The binder covers a patch of helices and loops on a bacterial oxidoreductase of the aldo/keto reductase family, a surface where acidic side chains lie among nonpolar ones. It is a 92-residue minibinder and meets this target mainly through its first helix.

Target sequence: MIMVLDEFYKLNNGQRIPKIALGTWQTPNDVAATAVATAIDAGYRHIDTAIAYENEAGVGAGLKAALKSTGIHRESIFITTKIPAEVKNYADTVRCIQESMDRLDACHIDMMLIHAPRPWAEMGVPNGNHYYRENVDVWNALEEAYEAGKIRAIGVSNFEIDDLNNLLAGGRVVPAANQVRVHIGHVPTDLIDFCEQAGILVEAYSPNATGRLLKVPEVCAMAEKYHVSVPQLASRFVLQLGLLPLPKSVHEERIRQNAKLDFEINSNDMAALLELDGL

Starting binder: MSEEERREERAQRRARVFFFVLKVLKRASSGKVSAAEIRAELRQLADRLDSYDNPRLSRLARAVREAGDDAEALRILRRFLADGGGDDDDDQ

Predicted starting complex, target first:
């Protein structure tokens, strides 16, 4: 039997990416090292961070400690980080790439994402600047780092279809991934379909809806049916859609529990969970 | 290609097929999509199933296309989900 922690998706450049990652959003830098080391000990091989999380140094320290204590090769670990949403030019992107490699204490990054198509303050503002030209400039910097071997895959986050079409038209490399919010009660089916057709892997952040799913009776009842926690059910749901979940915790017990995904939600229950909306 | 890699490719294909079938069924049950839109989506799904170059998925695509009406096509898709997909064989 192959465990989910040992399973991979294949990115559009042929590289393999472990199907589940430890998310580190809102993990303080001084805690991140322990969380990463715990996750690797529990069998995680994929860690997700970002420049904006201000914890890359902690992630790098935790990785280094875990590689030393376990004997696992760096090549078995997949590290994702992200260019800040506010960085919207070539030169700043080049600087950010080097600074991330330095903080991670790494000779390469496995994947680097544009964190958002617009600065965070402008996300969701109608009729605003879409940064289409700027995102191509940022993308060109990522493409050069990819061609140089500093970054082994490049992708995006929070990109909608029009944002993706801009890069597909203006860039040389198809994004390997688009990391967006996906969970029970919020499944952007048109975006997922578009990404699948374009060969873009969808990664699902906040698979537990930042804890809101614990308050949904239908979800709780479903988790009880399968004898799992709500976070386990939520991540398994994402996996069964063919997506990559990024559960987050800093607590050892939950990091280990969140990786226990070797159960299957039957097709009727998957359909029922997909029918939930507005969560 | 290793046995592990082939298993992973079959699992990925199964997940993608389930997603597209689930998408059509969710939209059909939503009450927010016209009959013409559902019919167009069923055609698109059938075309997608054919693109996988898999005889079992091609048979599903044919069954969806040849259904007497959209309700029958949707029932065929619901049965496909209930049977666990049935396209994870690597026999072609």
């Amino acid at each position: 039997m192959i465990m989910v922690l040992d399973e991979f998706y294949k990115l559009n450049n042929g590289q393999r990416i472990p199907k589940i990652a430890l998310g580190t959003w809102q993990t303080p830098n001084d805690v991140a090292a322990t969380a990463v080391a715990t996750a690797i000990d529990a069998g995680y091989r994929h860690i997700d961070t970002a420049i904006a999380y201000e914890n890359e140094a902690g992630v790098g320290a935790g990785l280094k400690a875990a590689l030393k204590s376990t004997g696992i090769h760096r090549e078995s670990i997949f590290i994702t980080t992200k260019i800040p949403a506010e960085v919207k030019n070539y030169a700043d992107t080049v600087r950010c790439i080097q600074e991330s490699m330095d903080r991670l204490d790494a000779c390469h990054i496995d994947m680097m994402l544009i964190h958002a198509p617009r600065p965070w303050a402008e996300m969701g503002v109608p009729n605003g600047n879409h940064y289409y030209r700027e995102n191509v400039d940022v993308w060109n910097a990522l493409e050069e780092a990819y061609e140089a071997g500093k970054i082994r895959a490049i992708g995006v986050s929070n990109f909608e279809i029009d944002d993706l079409n801009n890069l597909l038209a203006g860039g040389r490399v198809v994004p390997a991934a688009n990391q967006v919010r996906v969970h029970i009660g919020h499944v952007p089916t048109d975006l997922i379909d578009f990404c699948e057709q374009a060969g873009i892997l969808v990664e699902a952040y906040s698979p537990n809806a930042t804890g809101r799913l614990l308050k949904v009776p239908e979800v709780c009842a479903m988790a009880e049916k399968y004898h799992v926690s709500v976070p386990q059910l939520a991540s398994r749901f994402v996996l069964q859609l063919g997506l990559l979940p990024l559960p987050k915790s800093v607590h050892e017990e939950r990091i280990r529990q969140n990786a226990k995904l070797d159960f299957e939600i039957n097709s009727n229950d998957m359909a029922a969970l997909l029918e939930l909306d507005g969560l | 290609m290793s046995e592990e890699e082939r298993r992973e490719e079959r699992a990925q294909r199964r997940a993608r097929v389930f997603f597209f079938v689930l998408k059509v069924l969710k939209r059909a049950s939503s009450g927010k999509v016209s009959a013409a839109e559902i019919r167009a989506e069923l055609r698109q799904l059938a075309d997608r199933l054919d693109s996988y170059d898999n005889p079992r998925l091609s048979r599903l695509a044919r069954a969806v296309r040849e259904a007497g009406d959209d309700a029958e096509a949707l029932r065929i898709l619901r049965r496909f989900l209930a049977d666990g997909g049935g396209d994870d064989d690597d026999d072609q």

All structures and effects on binding here are computed, not measured. Each mutant is made from, and compared with, the best design so far, called the reference.

The first mutation is lysine 23 to asparagine, in helix 1. Lys23 rests against the target's Thr189 and forms salt bridges with Asp190 and Asp193. Binding-wise, the mutant is predicted to be impaired, and it is dropped. No reliable bound structure emerges, but a short, neutral amide probably cannot replace a positive charge beside these acids.

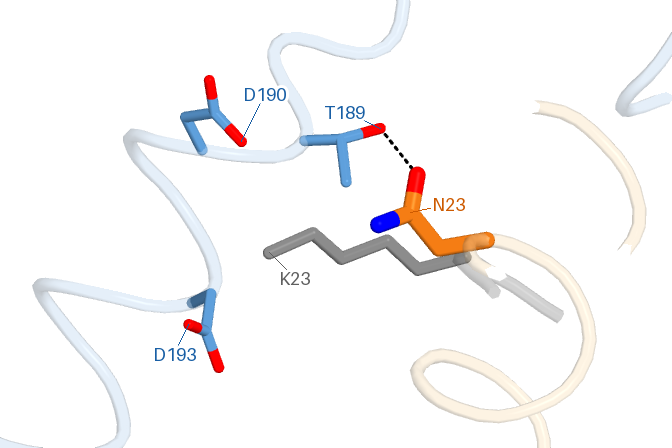
Lysine 23 to asparagine, with the old side chain in gray, the new one in orange and the target's Thr189, Asp190 and Asp193 in blue. In every panel, a dashed line is a polar contact in that particular model; the text counts only contacts that most of the models share.

Also in helix 1, arginine 14 to lysine alters the partner of the target's Glu264. The predicted consequence for complex formation is negligible, so the reference stays. Lys14 keeps the salt bridge, suggesting that either positive group serves.

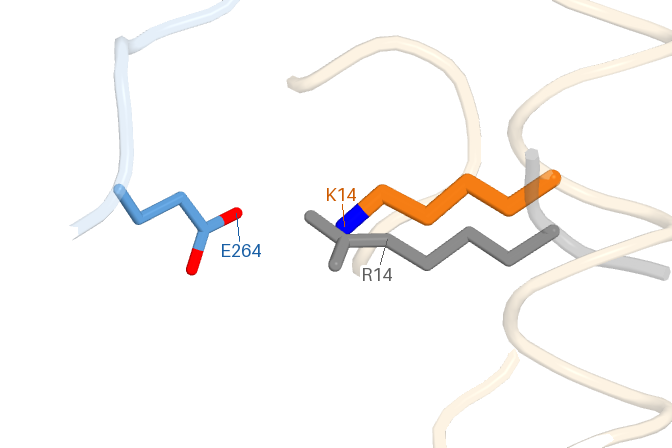
Arginine 14 to lysine, beside the target's Glu264.

In helix 2, arginine 48 to valine replaces a residue that pairs with the target's Asp193 and leans on Gln197. As I read the prediction, this is a loss for binding, and Arg48 stays. The mutant cannot be placed with confidence; valine presumably lacks both the reach and the charge to engage Asp193.

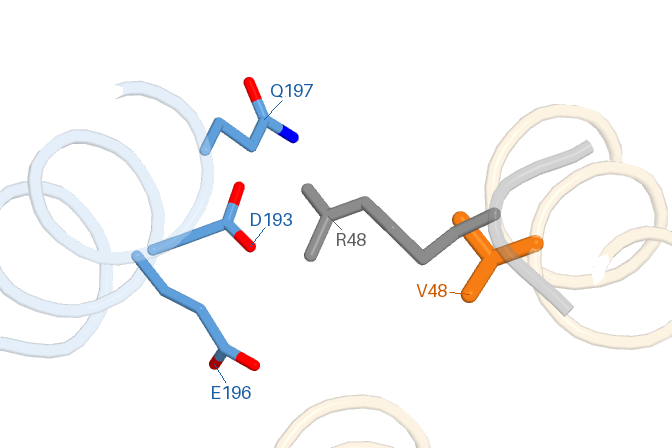
Arginine 48 to valine, near the target's Asp193, Glu196 and Gln197.

Alanine 15 to aspartate changes a helix 1 residue that grazes the target's Gln240, Leu241 and Gly242. The computed outcome is a decline in binding, so alanine remains. The mutant's placement is uncertain, but a carboxylate here would likely shed water without finding a compensating partner.

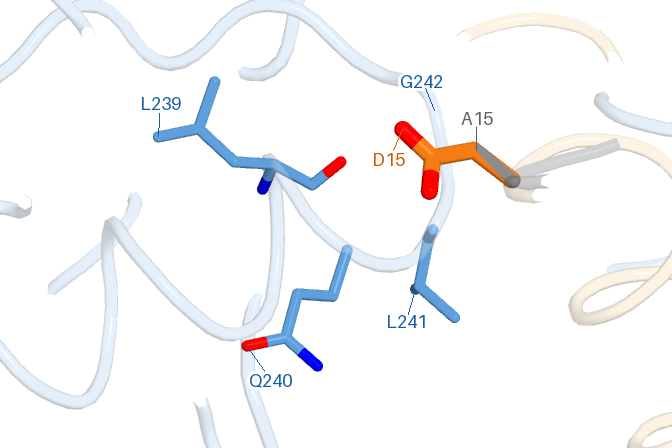
Alanine 15 to aspartate, laid onto the reference pose by the target's Leu239, Gln240, Leu241 and Gly242.

Arginine 14 to tryptophan revisits the salt bridge to the target's Glu264. With this mutation, modelled binding appears diminished, and the reference holds. No dependable pose results. Since lysine is tolerated, the likely cause is the missing charge, the bulky ring or both.

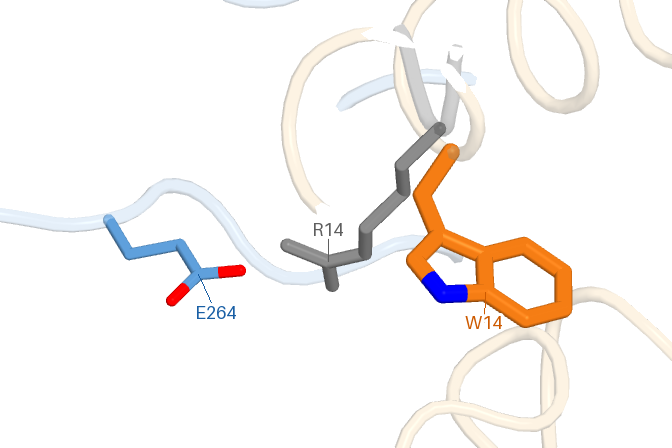
Arginine 14 to tryptophan, beside the target's Glu264.

Tyrosine 52 to asparagine shrinks a helix 2 residue that only brushes the target's Glu196. The mutant is expected to bind about as strongly and is not adopted. Asn52 makes no lasting contact, so the ring probably contributes little.

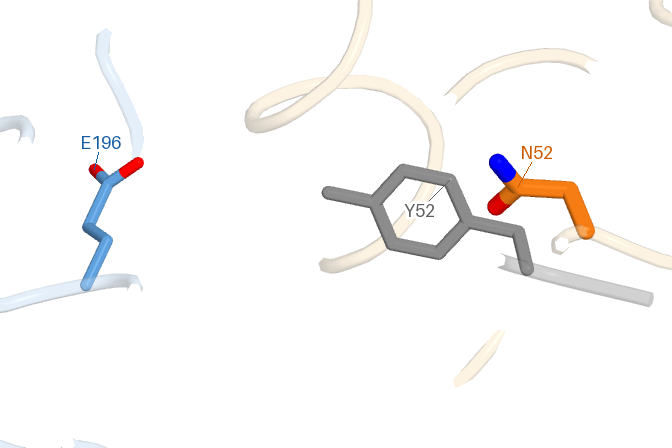
Tyrosine 52 to asparagine, near the target's Glu196.

Phenylalanine 19 to methionine replaces a helix 1 ring lying on the target's Thr189, Ile192 and Asp193. Predicted binding is greatly improved, and this mutant becomes the reference. Met19 retains Thr189 and Ile192 and also reaches Val187, Leu241 and Leu274, probably because a flexible, unbranched chain fits where a rigid ring cannot.

The whole binder shifts as well. Its Glu8 gains a salt bridge to the target's Arg236, while its Gln12 trades packing on Tyr9 for Gln240 and hydrogen bonds to the backbone of Leu239. The binder's Phe20 leaves Glu196, and its Lys23 loses the salt bridge to Asp193.

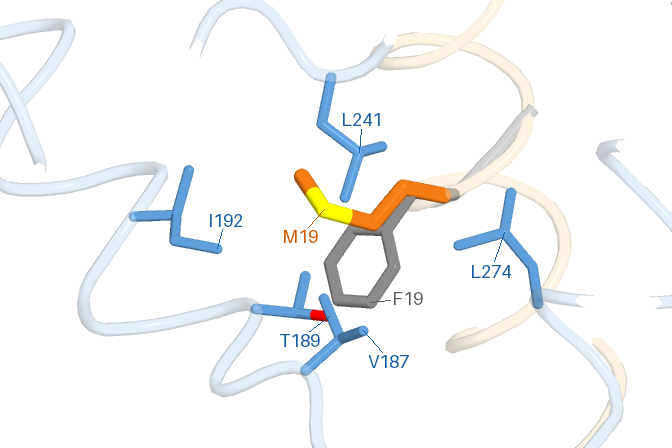
Phenylalanine 19 to methionine, with the old binder laid onto the new pose, among the target's Val187, Thr189, Ile192, Leu241 and Leu274.

Methionine 19 to arginine changes the residue filling that largely nonpolar pocket. The predicted consequence is a large loss of binding, so Met19 stays. Arg19 still touches the target's Ile192 and Leu241, pairs with Glu196 and hydrogen bonds to the Leu241 backbone. But the binder moves: its Glu8 switches from the target's Arg236 to Lys19, and its Gln12 loses Leu239 and Gln240. New polar contacts apparently do not repay the lost packing.

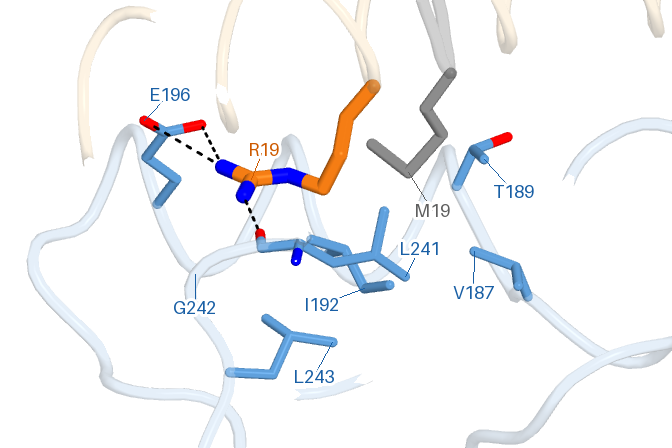
Methionine 19 to arginine, among the target's Val187, Thr189, Ile192, Glu196 and Leu241.

Alanine 11 to isoleucine enlarges a helix 1 residue that scarcely reaches the target's Gln240 and Glu264. I read the prediction as a gain for binding, and Ile11 joins Met19 in the reference. It packs against both target residues, and the binder's Glu4 now meets the target's Ile2. The added carbons likely fill space that alanine leaves empty.

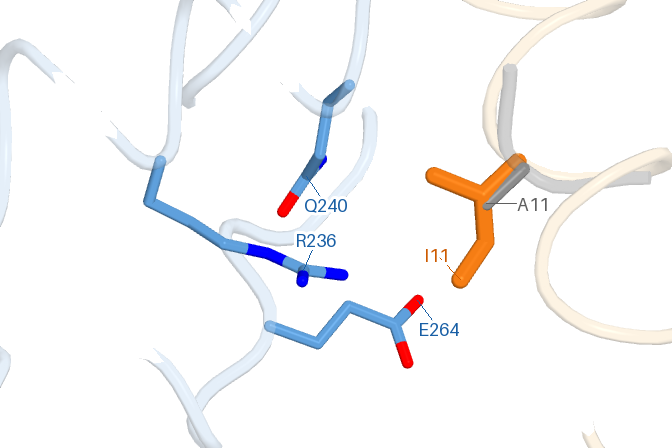
Alanine 11 to isoleucine, beside the target's Arg236, Gln240 and Glu264.

Arginine 48 to asparagine alters a residue that now forms salt bridges with the target's Asp193 and Glu196. The computed outcome is weaker binding, and arginine is retained. Asn48 offers only a hydrogen bond to Asp193. Together with the valine result, this suggests a need for length and positive charge.

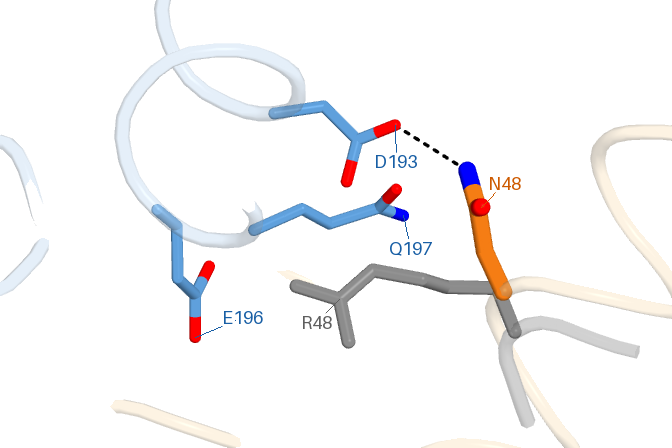
Arginine 48 to asparagine, near the target's Asp193, Glu196 and Gln197.

Aspartate 87 to proline falls in the binder's tail, in faint contact with the target's Ser267. With proline present, modelled binding appears unaffected, and the reference is unchanged. Pro87 has no steady partner, and the binder's Glu4 stops packing against the target's Ile2; neither contact seems to matter much.

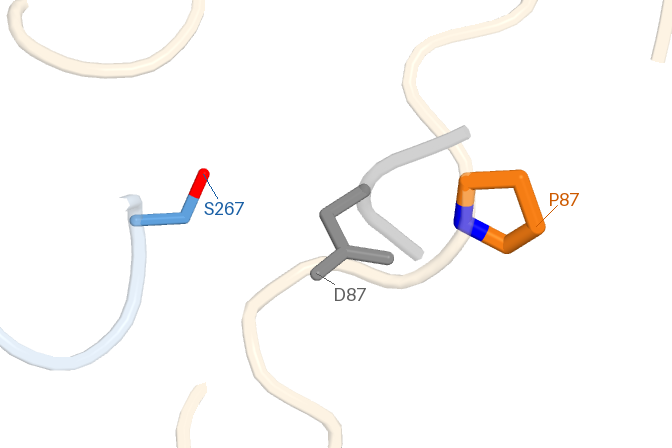
Aspartate 87 to proline, near the target's Ser267.

Glutamine 12 to methionine replaces a helix 1 residue that hydrogen bonds to the target's Tyr9 and Leu239 backbone and lies against Gln240 and Gly242. The mutant is expected to bind about equally well, so Gln12 stays. Met12 touches only Gly242, and the contacts do not explain why this costs so little.

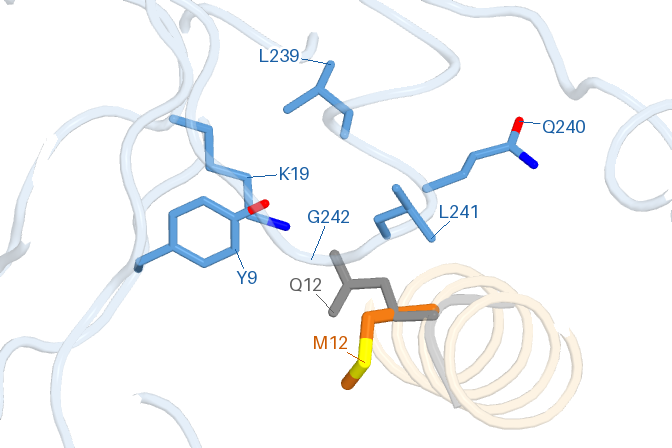
Glutamine 12 to methionine, beside the target's Tyr9, Leu239, Gln240 and Gly242.

Methionine 19 to isoleucine reshapes the side chain seated against the target's Val187, Thr189, Ile192 and Leu274. Predicted binding is impaired, and the mutant is set aside. Ile19 meets only Ile192 and Asp193. The binder shifts, parting its Glu8 from the target's Arg236 and its Ile11 from Gln240. Being nonpolar seems insufficient when the chain is shorter and branched.

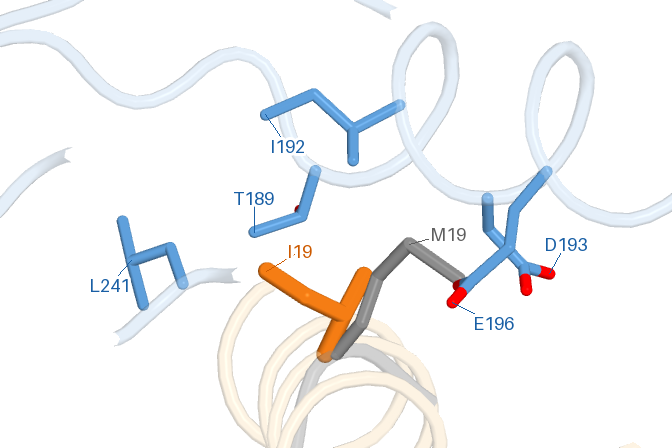
Methionine 19 to isoleucine, with the old binder laid onto the new pose, near the target's Thr189, Ile192 and Asp193.

Methionine 19 to threonine puts a small hydroxyl-bearing residue at the same pocket. The predicted consequence for complex formation is a large loss, and methionine is kept. No trustworthy pose is found. Threonine is short and branched, and its polarity probably compounds the poor fit.

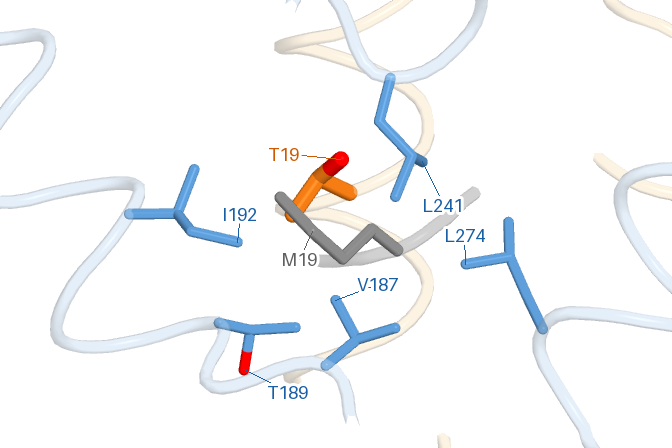
Methionine 19 to threonine, among the target's Val187, Thr189, Ile192, Leu241 and Leu274.

Phenylalanine 18 to isoleucine exchanges a helix 1 ring resting on the target's Ser267 and Ala271. Going by the prediction, this is a gain for binding, and the mutant becomes the reference. Ile18 touches the same residues, so the contacts alone give no explanation; a smaller side chain may simply sit more comfortably.

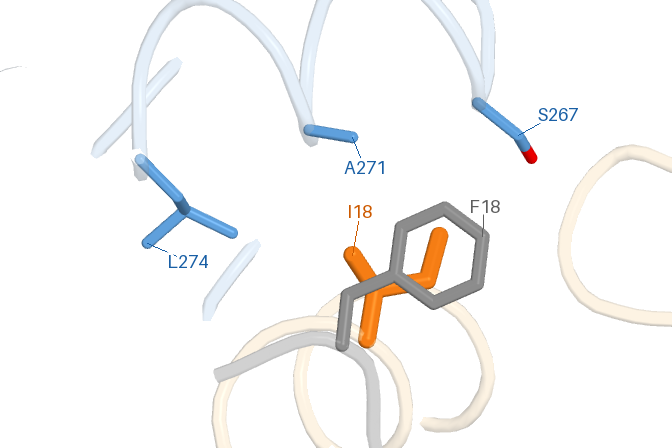
Phenylalanine 18 to isoleucine, beside the target's Ser267, Ala271 and Leu274.

The best design combines alanine 11 to isoleucine, phenylalanine 18 to isoleucine and phenylalanine 19 to methionine. It is predicted to bind far better than the start, with a confidently modelled interface.

Its sequence: MSEEERREERIQRRARVIMFVLKVLKRASSGKVSAAEIRAELRQLADRLDSYDNPRLSRLARAVREAGDDAEALRILRRFLADGGGDDDDDQ

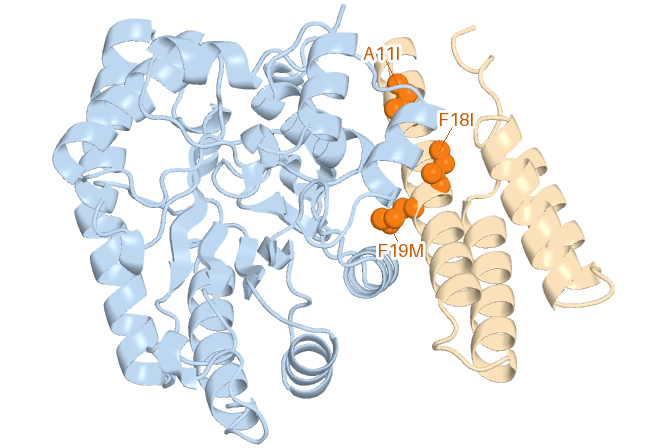
The whole final complex, with the target in pale blue, the binder in pale orange and the mutated side chains as orange spheres.

Against this target, the predictions favor a helix anchored by a long, flexible, nonpolar side chain at binder position 19, where methionine reaches the target's Val187, Thr189, Ile192, Leu241 and Leu274. Isoleucine suits binder positions 11 and 18, while the binder's small Ala15, along with Phe20 and Leu22, extends the packing.

Around that core, they favor positive charges facing the target's acids: Lys23 toward Asp190, Arg48 toward Asp193 and, at least in the starting pose, arginine or lysine at position 14 toward Glu264. The binder's Arg7, Glu8 and Arg16 also form salt bridges, though no mutant tests them. Positions 12, 52 and 87 tolerate the substitutions tried. The predictions argue against neutral replacements at 14, 23 and 48, aspartate at 15, and a rigid, branched or charged residue at 19.